The target is an octopus Mind bomb SH3 repeat domain-containing protein, possibly just one domain of it, and the binder is a 118-residue nanobody. Structures and effects on binding are all computed, so they are plausible estimates and not measurements.

Target sequence: MGLIVSRRKFKEDELVKVNVDVDMLKMMQKGHGGWDPRMEDLIGQVGSVHGIYPSGDVVVEYREIRAYLTFNPDALTKVNQ

Starting nanobody: EVQLQESGGGLVQAGGSLRLSCAASGSISSDDLLGWYRQAPGKQREVVAVIVSVTSTLYVDSVKGRFTISRDNAKNTVYLQMNSLKPEDTAVYYCNVYDRRLNKILEWGKGTLVTVSS

The two are predicted to dock like this:
Amino acid sequence: MGLIVSRRKFKEDELVKVNVDVDMLKMMQKGHGGWDPRMEDLIGQVGSVHGIYPSGDVVVEYREIRAYLTFNPDALTKVNQ
Amino acid sequence: EVQLQESGGGLVQAGGSLRLSCAASGSISSDDLLGWYRQAPGKQREVVAVIVSVTSTLYVDSVKGRFTISRDNAKNTVYLQMNSLKPEDTAVYYCNVYDRRLNKILEWGKGTLVTVSS
């Protein structure tokens, strides 16, 4: 297919949020950065894209807790696109 | 408002197959997550299968290769095809819709019992 649709959803500094159920997130994180206990409380919270691995996994910055967390891109959506 | 109704459960011998259906009333967005969960007696509810997108579906390890989740948008229905059933698959099966804009489960179904005898 000559047109690549949605493969590169995110770019640096975009605002994103985790918007999946917690049990879905745990399953999605396997092989995509793994689970961090703080992630449950971050569901629905806005963070900014810090970087994107070649795999497509997204590093999100949460300034209020001074953390960088890696998410499966399937768990994220853009905020205010 | 969305309402969900599961069907297709029943008693089946080990090695058998069942197809669960989840009919939805009301609109389901293409961005919503559609999933099947199950709860066995005395256990916590677990995710079984999730449709994330047209190209991405996820399964719990214990059902990979045996269960298939699918969607028929014309019928507004989600299916779970369960093959090679084991007694360990005995549970009440629930479908749900997770609304990604609201960040919450929009609706749970009432559940359908699957019993797999040895």

Numbering runs sequentially along each chain, without an antibody scheme. The nanobody's Leu33, Tyr37, Val47, Val50 and Leu58 cover a target helix bearing Asp23, Met24, Met27 and Met28. In CDR2, Val52 and Ser56 meet target Asp74. In CDR3, Tyr98, Arg100 and Asn103 gather around the target loop from Asn19 to Asp21. This design is the first running best. Edited residues are always the nanobody's.

## Mutant 1: Arg100→Ser

Arg100 packs against target Asn19, hydrogen bonds with it, and also bonds to the backbone of target Asp74. The predicted effect is strongly negative. No reliable binding pose emerges, probably because serine is too short to bridge these residues.

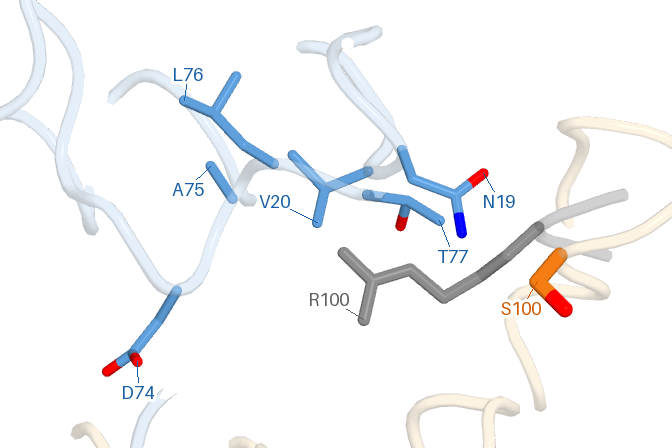
Arg100→Ser near Asn19 and Asp74, with the old side chain gray, the new one orange and target residues blue. These views use one predicted model apiece and draw its polar contacts as dashes; the text goes by what most predictions agree on, which may be fewer bonds.

## Mutant 2: Val50→Leu/Arg100→Val

Val50 in CDR2 rests on target Met24, while Arg100 links Asn19 and Asp74. Predicted binding is much weaker, and the complex is uncertain. Losing arginine could be enough to explain this, so Leu50 cannot be judged.

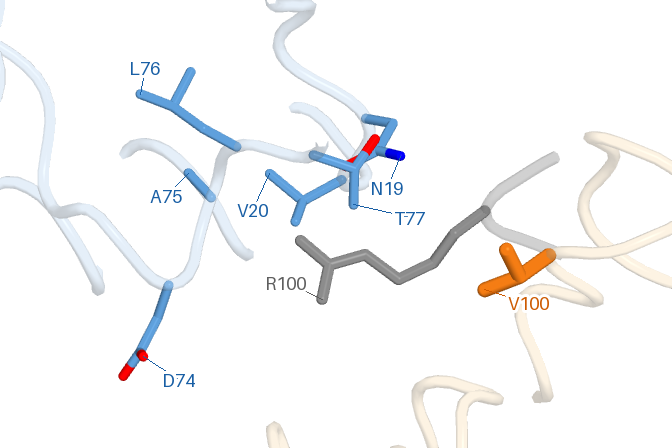
Arg100→Val, overlaid on the earlier pose, near target Asn19 and Asp74.

## Mutant 3: Arg100→Met

Methionine replaces the arginine that reaches the backbone of target Asn19 and Asp74. This is predicted to be very damaging, leaving no dependable pose. Methionine is long and flexible but lacks arginine's hydrogen bond donors, which suggests that length alone is insufficient.

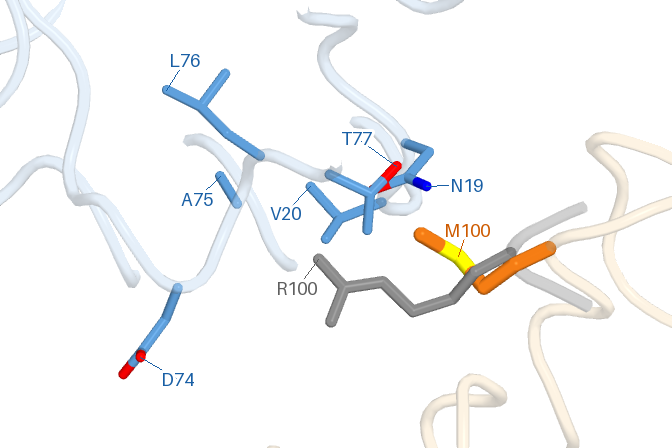
Arg100→Met, overlaid on the earlier pose, near target Asn19 and Asp74.

## Mutant 4: Leu33→Trp

Leu33 in CDR1 lies against target Val20 and Met24. Predicted binding is weaker, and the nanobody's placement becomes doubtful. The large indole may not fit a space that suits leucine.

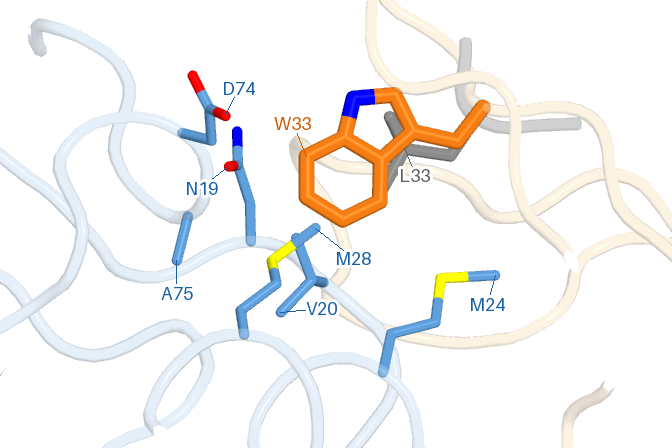
Leu33→Trp, overlaid on the earlier pose, near target Val20, Met24 and Met28.

## Mutant 5: Leu58→Tyr

Leu58 in CDR2 packs against target Met27 and Met28. The predicted effect is strongly positive, and this becomes the running best. Tyr58 keeps the methionine contacts, touches Asp74 and hydrogen bonds to Asn72 and Asp74. Nanobody Arg100 also gains contact with target Thr77. Tyrosine likely suits this boundary because its ring covers nonpolar sulfur-containing side chains while its hydroxyl reaches polar ones.

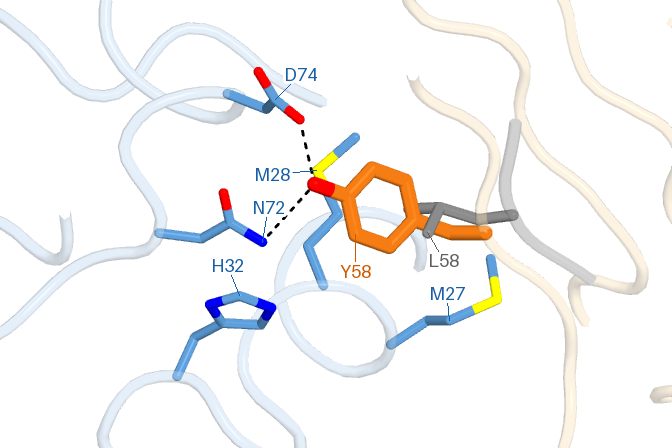
Leu58→Tyr among target Met27, Met28, Asn72 and Asp74.

## Mutant 6: Val52→Ile/Ile105→Gln

Val52 touches target Asp74, and Ile105 in CDR3 now touches target Asp21. Predicted binding is much weaker. Ile52 adds contact with Met28 and Gln105 hydrogen bonds to Asp21, while nanobody Tyr98 loses a hydrogen bond it had formed to Asn19. These shifts do not clearly explain so large a drop, but added contacts evidently need not help.

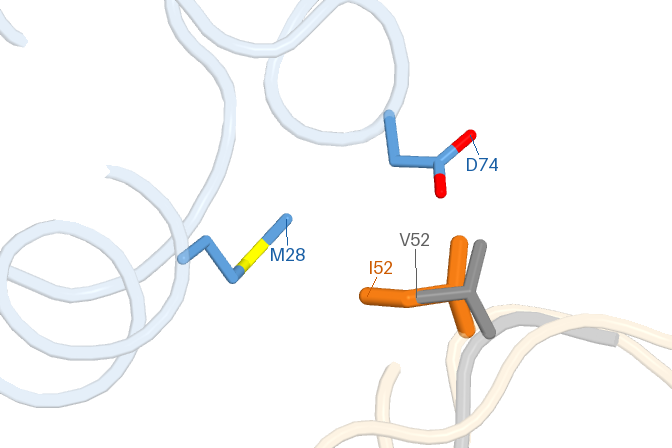
Val52→Ile beside target Met28 and Asp74.

## Mutant 7: Val52→Ile/Tyr98→Ser/Arg100→Lys

Val52 meets target Asp74, Tyr98 spreads over Asn19, Val20, Asp21 and Met24, and Arg100 bonds to the target backbone. The combination is predicted to be very damaging, with no credible pose. Serine removes a broad ring, and lysine keeps the charge without arginine's spread of donors; either could contribute.

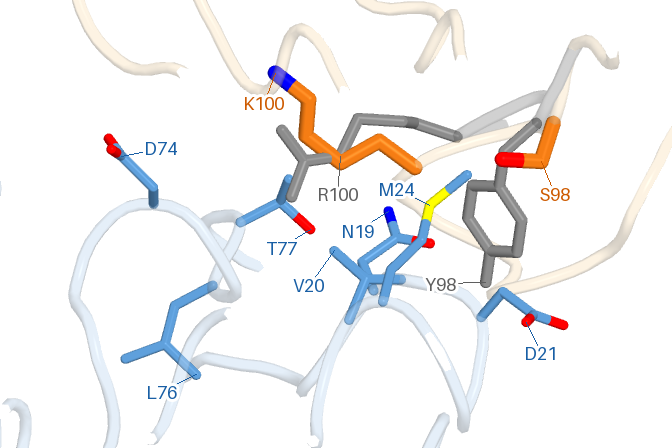
Arg100→Lys and Tyr98→Ser, overlaid on the earlier pose, near target Asn19, Val20, Asp21 and Asp74.

## Mutant 8: Leu33→Ile/Tyr59→Ile

Leu33 contacts target Val20 and Met24, whereas Tyr59 only grazes Met27. The predicted effect is negative. Both isoleucines keep these contacts, and Arg100 gains a hydrogen bond to Asn19, but Tyr98 loses its own and Ile105 leaves Asp21. Altered branching at position 33 might disturb nearby packing, though neither edit is isolated.

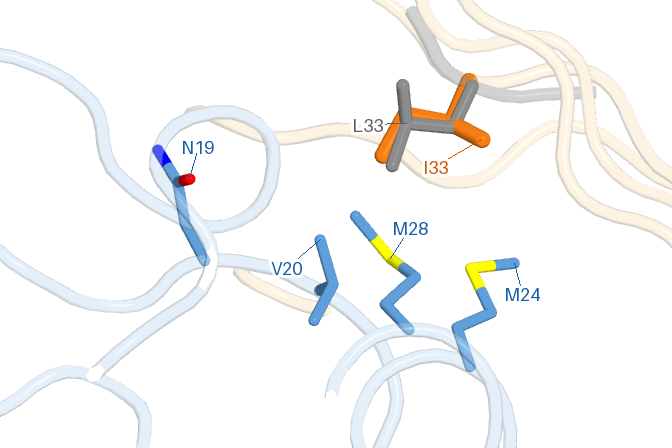
Leu33→Ile beside target Val20 and Met24.

## Mutant 9: Tyr59→Met/Ile105→Leu

Tyr59 brushes target Met27, and Ile105 rests on Asp21. Predicted binding is stronger, so both edits enter the running best. The new residues touch the same partners. Elsewhere, Leu33 reaches target Met28 and Asn103 hydrogen bonds to Asn19, while Tyr37 loses its bond to Asp21. A subtle resettling may be responsible, with neither edit clearly the cause.

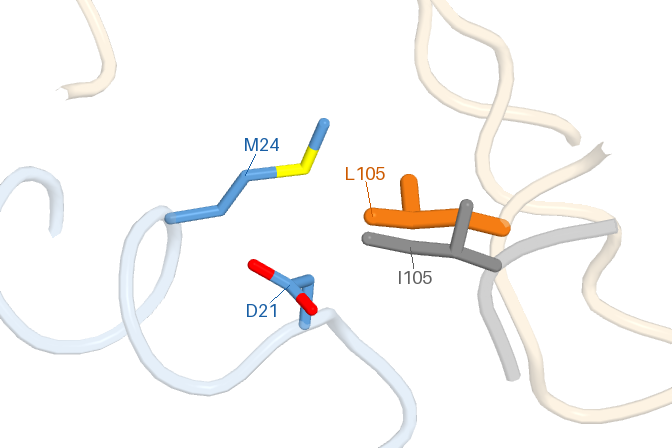
Ile105→Leu near target Asp21 and Met24.

## Mutant 10: Val54→Glu

Val54 in CDR2 has no lasting contact with the target. The edit is predicted to be tolerated, with essentially no change, and the running best stays. Glu54 also makes no lasting contact, so its charge probably faces solvent.

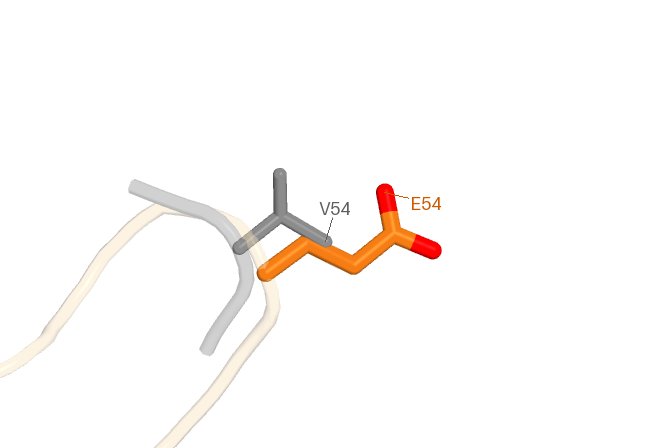
Val54→Glu, with no target residue close enough to draw.

## Mutant 11: Tyr58→Trp/Arg100→Glu

Tyr58 joins the target methionines to Asn72 and Asp74, and Arg100 bonds to the backbone at Asn19 and Asp74. The predicted effect is strongly negative, and no trustworthy pose remains. Tryptophan lacks the hydroxyl, and glutamate cannot donate hydrogen bonds to backbone carbonyls, so both sites may suffer.

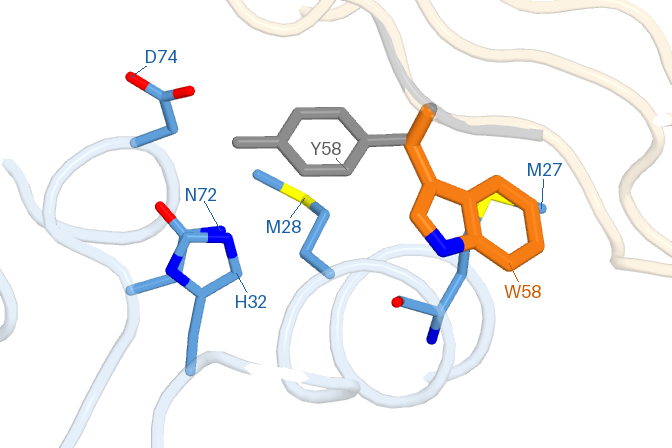
Tyr58→Trp, overlaid on the earlier pose, near target Met27, Met28, Asn72 and Asp74.

## Mutant 12: Thr55→Gly/Arg100→Met

Thr55 has no steady target partner, while Arg100 contacts Asn19, Asp74 and Thr77. Predicted binding is far weaker. Gly55 remains out of contact, and Met100 lies against Lys17 and Asn19 without hydrogen bonds. Tyr37 regains its bond to Asp21, but Leu33 and Tyr98 leave Met24. Given mutant 3, the methionine is the likelier cause.

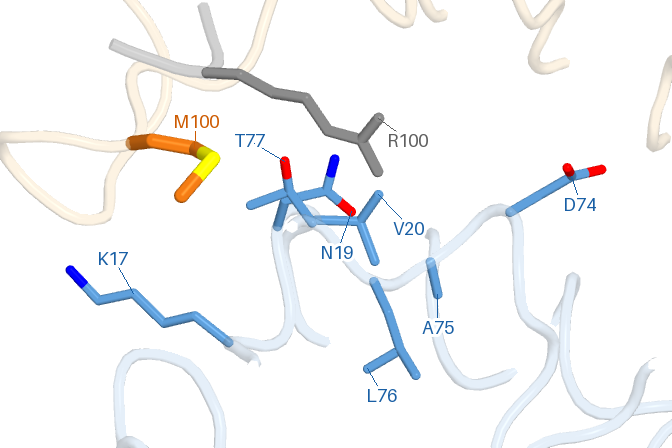
Arg100→Met near target Lys17, Asn19 and Asp74.

## Mutant 13: Leu33→Asn/Ser56→Pro/Tyr58→Ile

Leu33 covers target Val20, Met24 and Met28. Ser56 and Tyr58 both hydrogen bond to Asp74, and Tyr58 also to Asn72. These edits are predicted to be very damaging, and the pose is unresolved. They put a polar group on a nonpolar patch and remove the hydroxyls facing Asp74, any of which could matter.

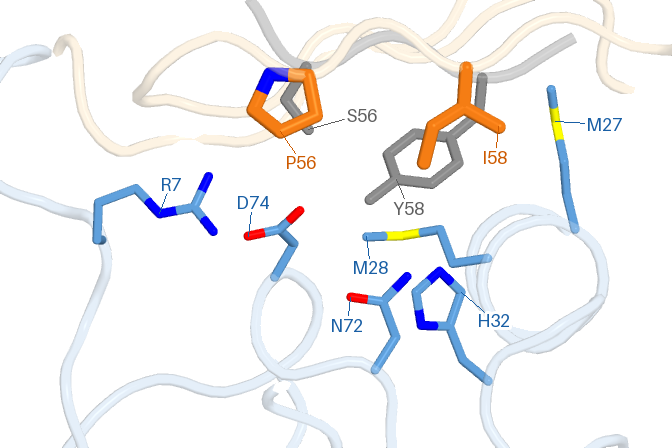
Tyr58→Ile and Ser56→Pro near target Met27, Met28, Asn72 and Asp74.

## Mutant 14: Val54→Glu/Met59→Tyr/Lys104→Arg

Val54 and Lys104 make no persistent target contacts, and Met59 skims Met27. The predicted effect is positive, and all three edits join the running best. Glu54 and Arg104 stay clear of the target, and the restored Tyr59 still only skims Met27. The contacts do not explain the gain, and Val54→Glu alone was neutral.

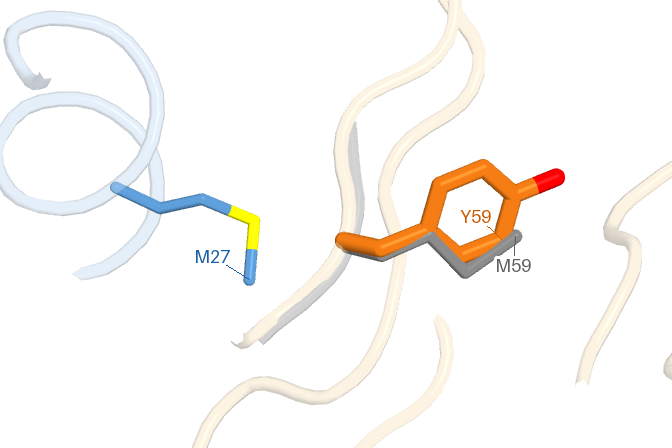
Met59→Tyr beside target Met27.

## Mutant 15: Arg100→Tyr

Arg100 still bonds to target Asn19 and Asp74 and rests on Thr77. Predicted binding is much weaker. Tyr100 packs against Lys17 and Asn19, with a backbone hydrogen bond to Lys17, but arginine's bonds are gone. Leu33 also leaves Met24, and Tyr98 loses its bond to Asn19. The ring apparently cannot provide the same anchor.

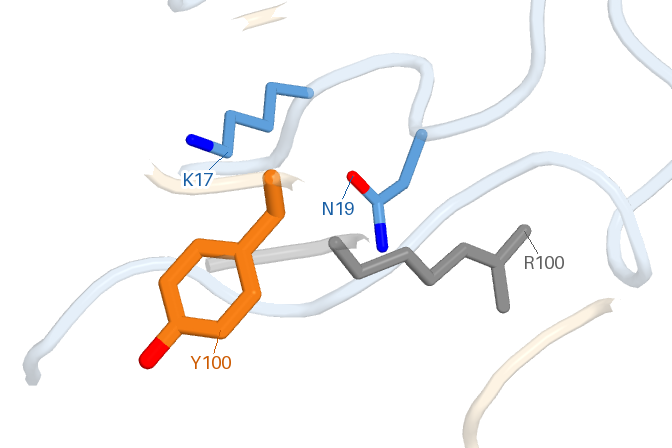
Arg100→Tyr near target Lys17 and Asn19, with the old binder overlaid on the new pose.

## Mutant 16: Arg100→Leu

Leucine takes the place of the arginine spanning target Asn19, Asp74 and Thr77. The predicted effect is strongly negative. Leu100 still packs against Asn19 and Thr77, but positions 98, 100 and 103 all lose hydrogen bonds to Asn19. New contacts, including a salt bridge from nanobody Asp31 to target Arg7, suggest a shifted pose. Packing seems a poor substitute for polar bonds here.

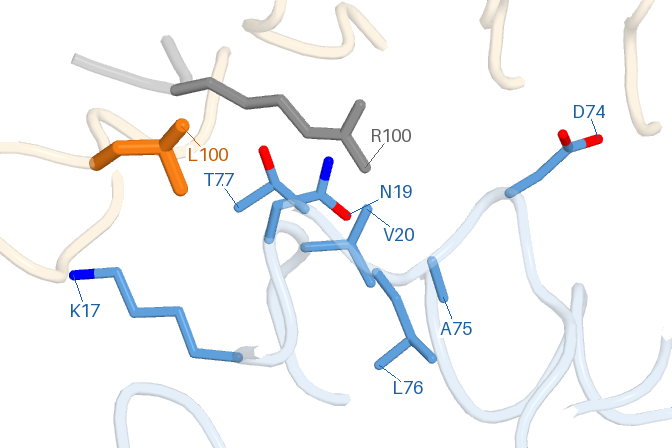
Arg100→Leu near target Asn19, Asp74 and Thr77.

## Mutant 17: Tyr59→Leu/Tyr98→Gln

Tyr59 lightly touches target Met27, while Tyr98 bonds to Asn19 and covers Asn19, Val20, Asp21 and Met24. The pair is predicted to be very damaging. Leu59 stays peripheral. Gln98 keeps Val20 and Met24 and bonds to the Asp21 backbone, but loses Asn19. Leu33 leaves both methionines, despite a new salt bridge between nanobody Asp61 and target Lys30. The missing ring at 98 is the likelier cause.

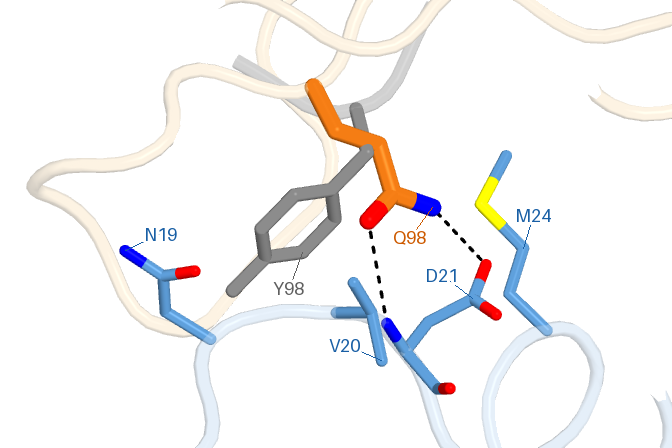
Tyr98→Gln near target Asn19, Val20, Asp21 and Met24.

## Mutant 18: Tyr58→Trp/Tyr98→Ile/Asn103→His

Tyr58 hydrogen bonds to target Asn72 and Asp74, and Tyr98 and Asn103 to Asn19. Predicted binding is far weaker, with no convincing placement. Polar partners on both sides of the site change together, so the loss cannot be assigned to one edit.

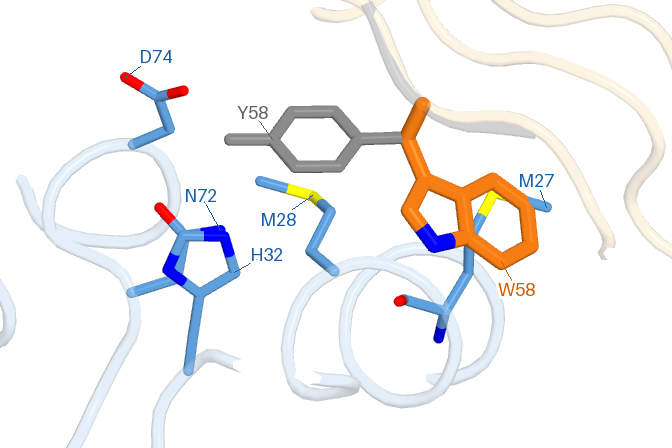
Tyr58→Trp, overlaid on the earlier pose, near target Met27, Met28, Asn72 and Asp74.

## Mutant 19: Val50→Phe/Val52→Leu/Tyr98→His

Val50 touches target Met24 and Met27, Val52 touches Asp74, and Tyr98 spans Asn19 to Asp21 and Met24. The predicted effect is strongly negative. Phe50 adds Met28 and Leu52 keeps Asp74, but His98 loses Asn19. Framework Tyr37 and Val47 lose contact with Met24 and Asp23, respectively. Extra bulk may lift the helix away, and histidine may be too short to reach Asn19.

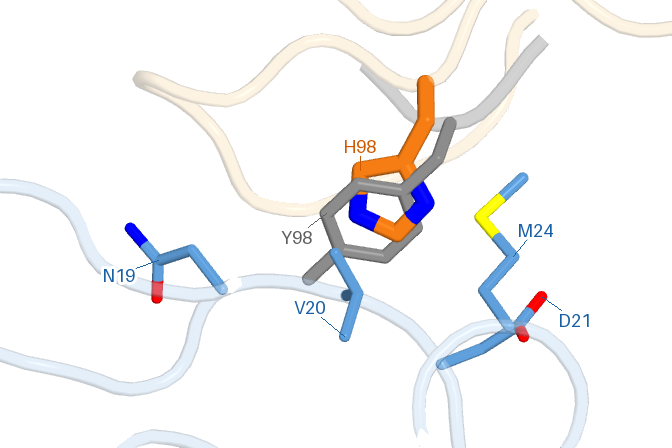
Tyr98→His near target Asn19, Val20, Asp21 and Met24.

## What the target wants from a binder

The overall best is mutant 14, which carries Val54→Glu/Leu58→Tyr/Lys104→Arg/Ile105→Leu relative to the start. Its modelled interface is confident, and its predicted binding is much stronger than the starting design's.

Final nanobody: EVQLQESGGGLVQAGGSLRLSCAASGSISSDDLLGWYRQAPGKQREVVAVIVSETSTYYVDSVKGRFTISRDNAKNTVYLQMNSLKPEDTAVYYCNVYDRRLNRLLEWGKGTLVTVSS

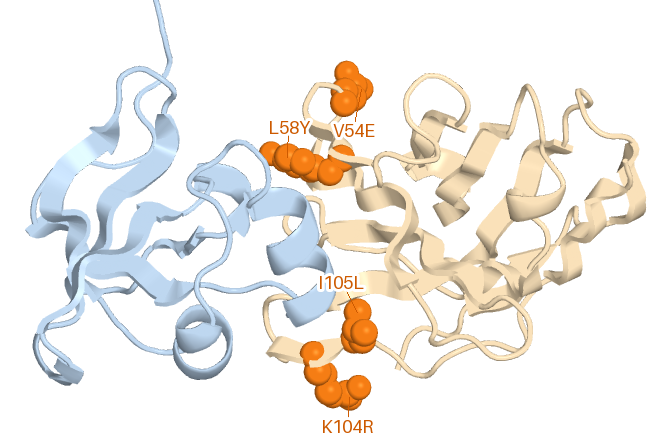
The final complex, with the target pale blue, the binder pale orange and side chains that differ from the start as orange spheres.

The predictions favor a nonpolar center flanked by well-placed hydrogen bonds. Against the target's methionine-rich helix, they favor keeping the nanobody's Leu33, Tyr37, Val47 and Val50. At the helix's edge, Tyr58 gives the clearest single gain, pairing methionine packing with bonds to target Asn72 and Asp74, alongside the small Val52 and the Ser56 hydroxyl.

At target Asn19, they favor Arg100, whose donors reach the target backbone; every mutant replacing it is predicted to bind far more weakly. Tyr98 appears to supply both a broad ring and a hydrogen bond, although it is only changed alongside other edits. Asn103 and Leu105 complete this edge. Positions 54, 59 and 104 are peripheral and offer more room for variation.

The predictions argue against extra bulk at 33, and less certainly at 50 and 52, and against trading the hydrogen bonds at 58, 98 and 100 for packing alone.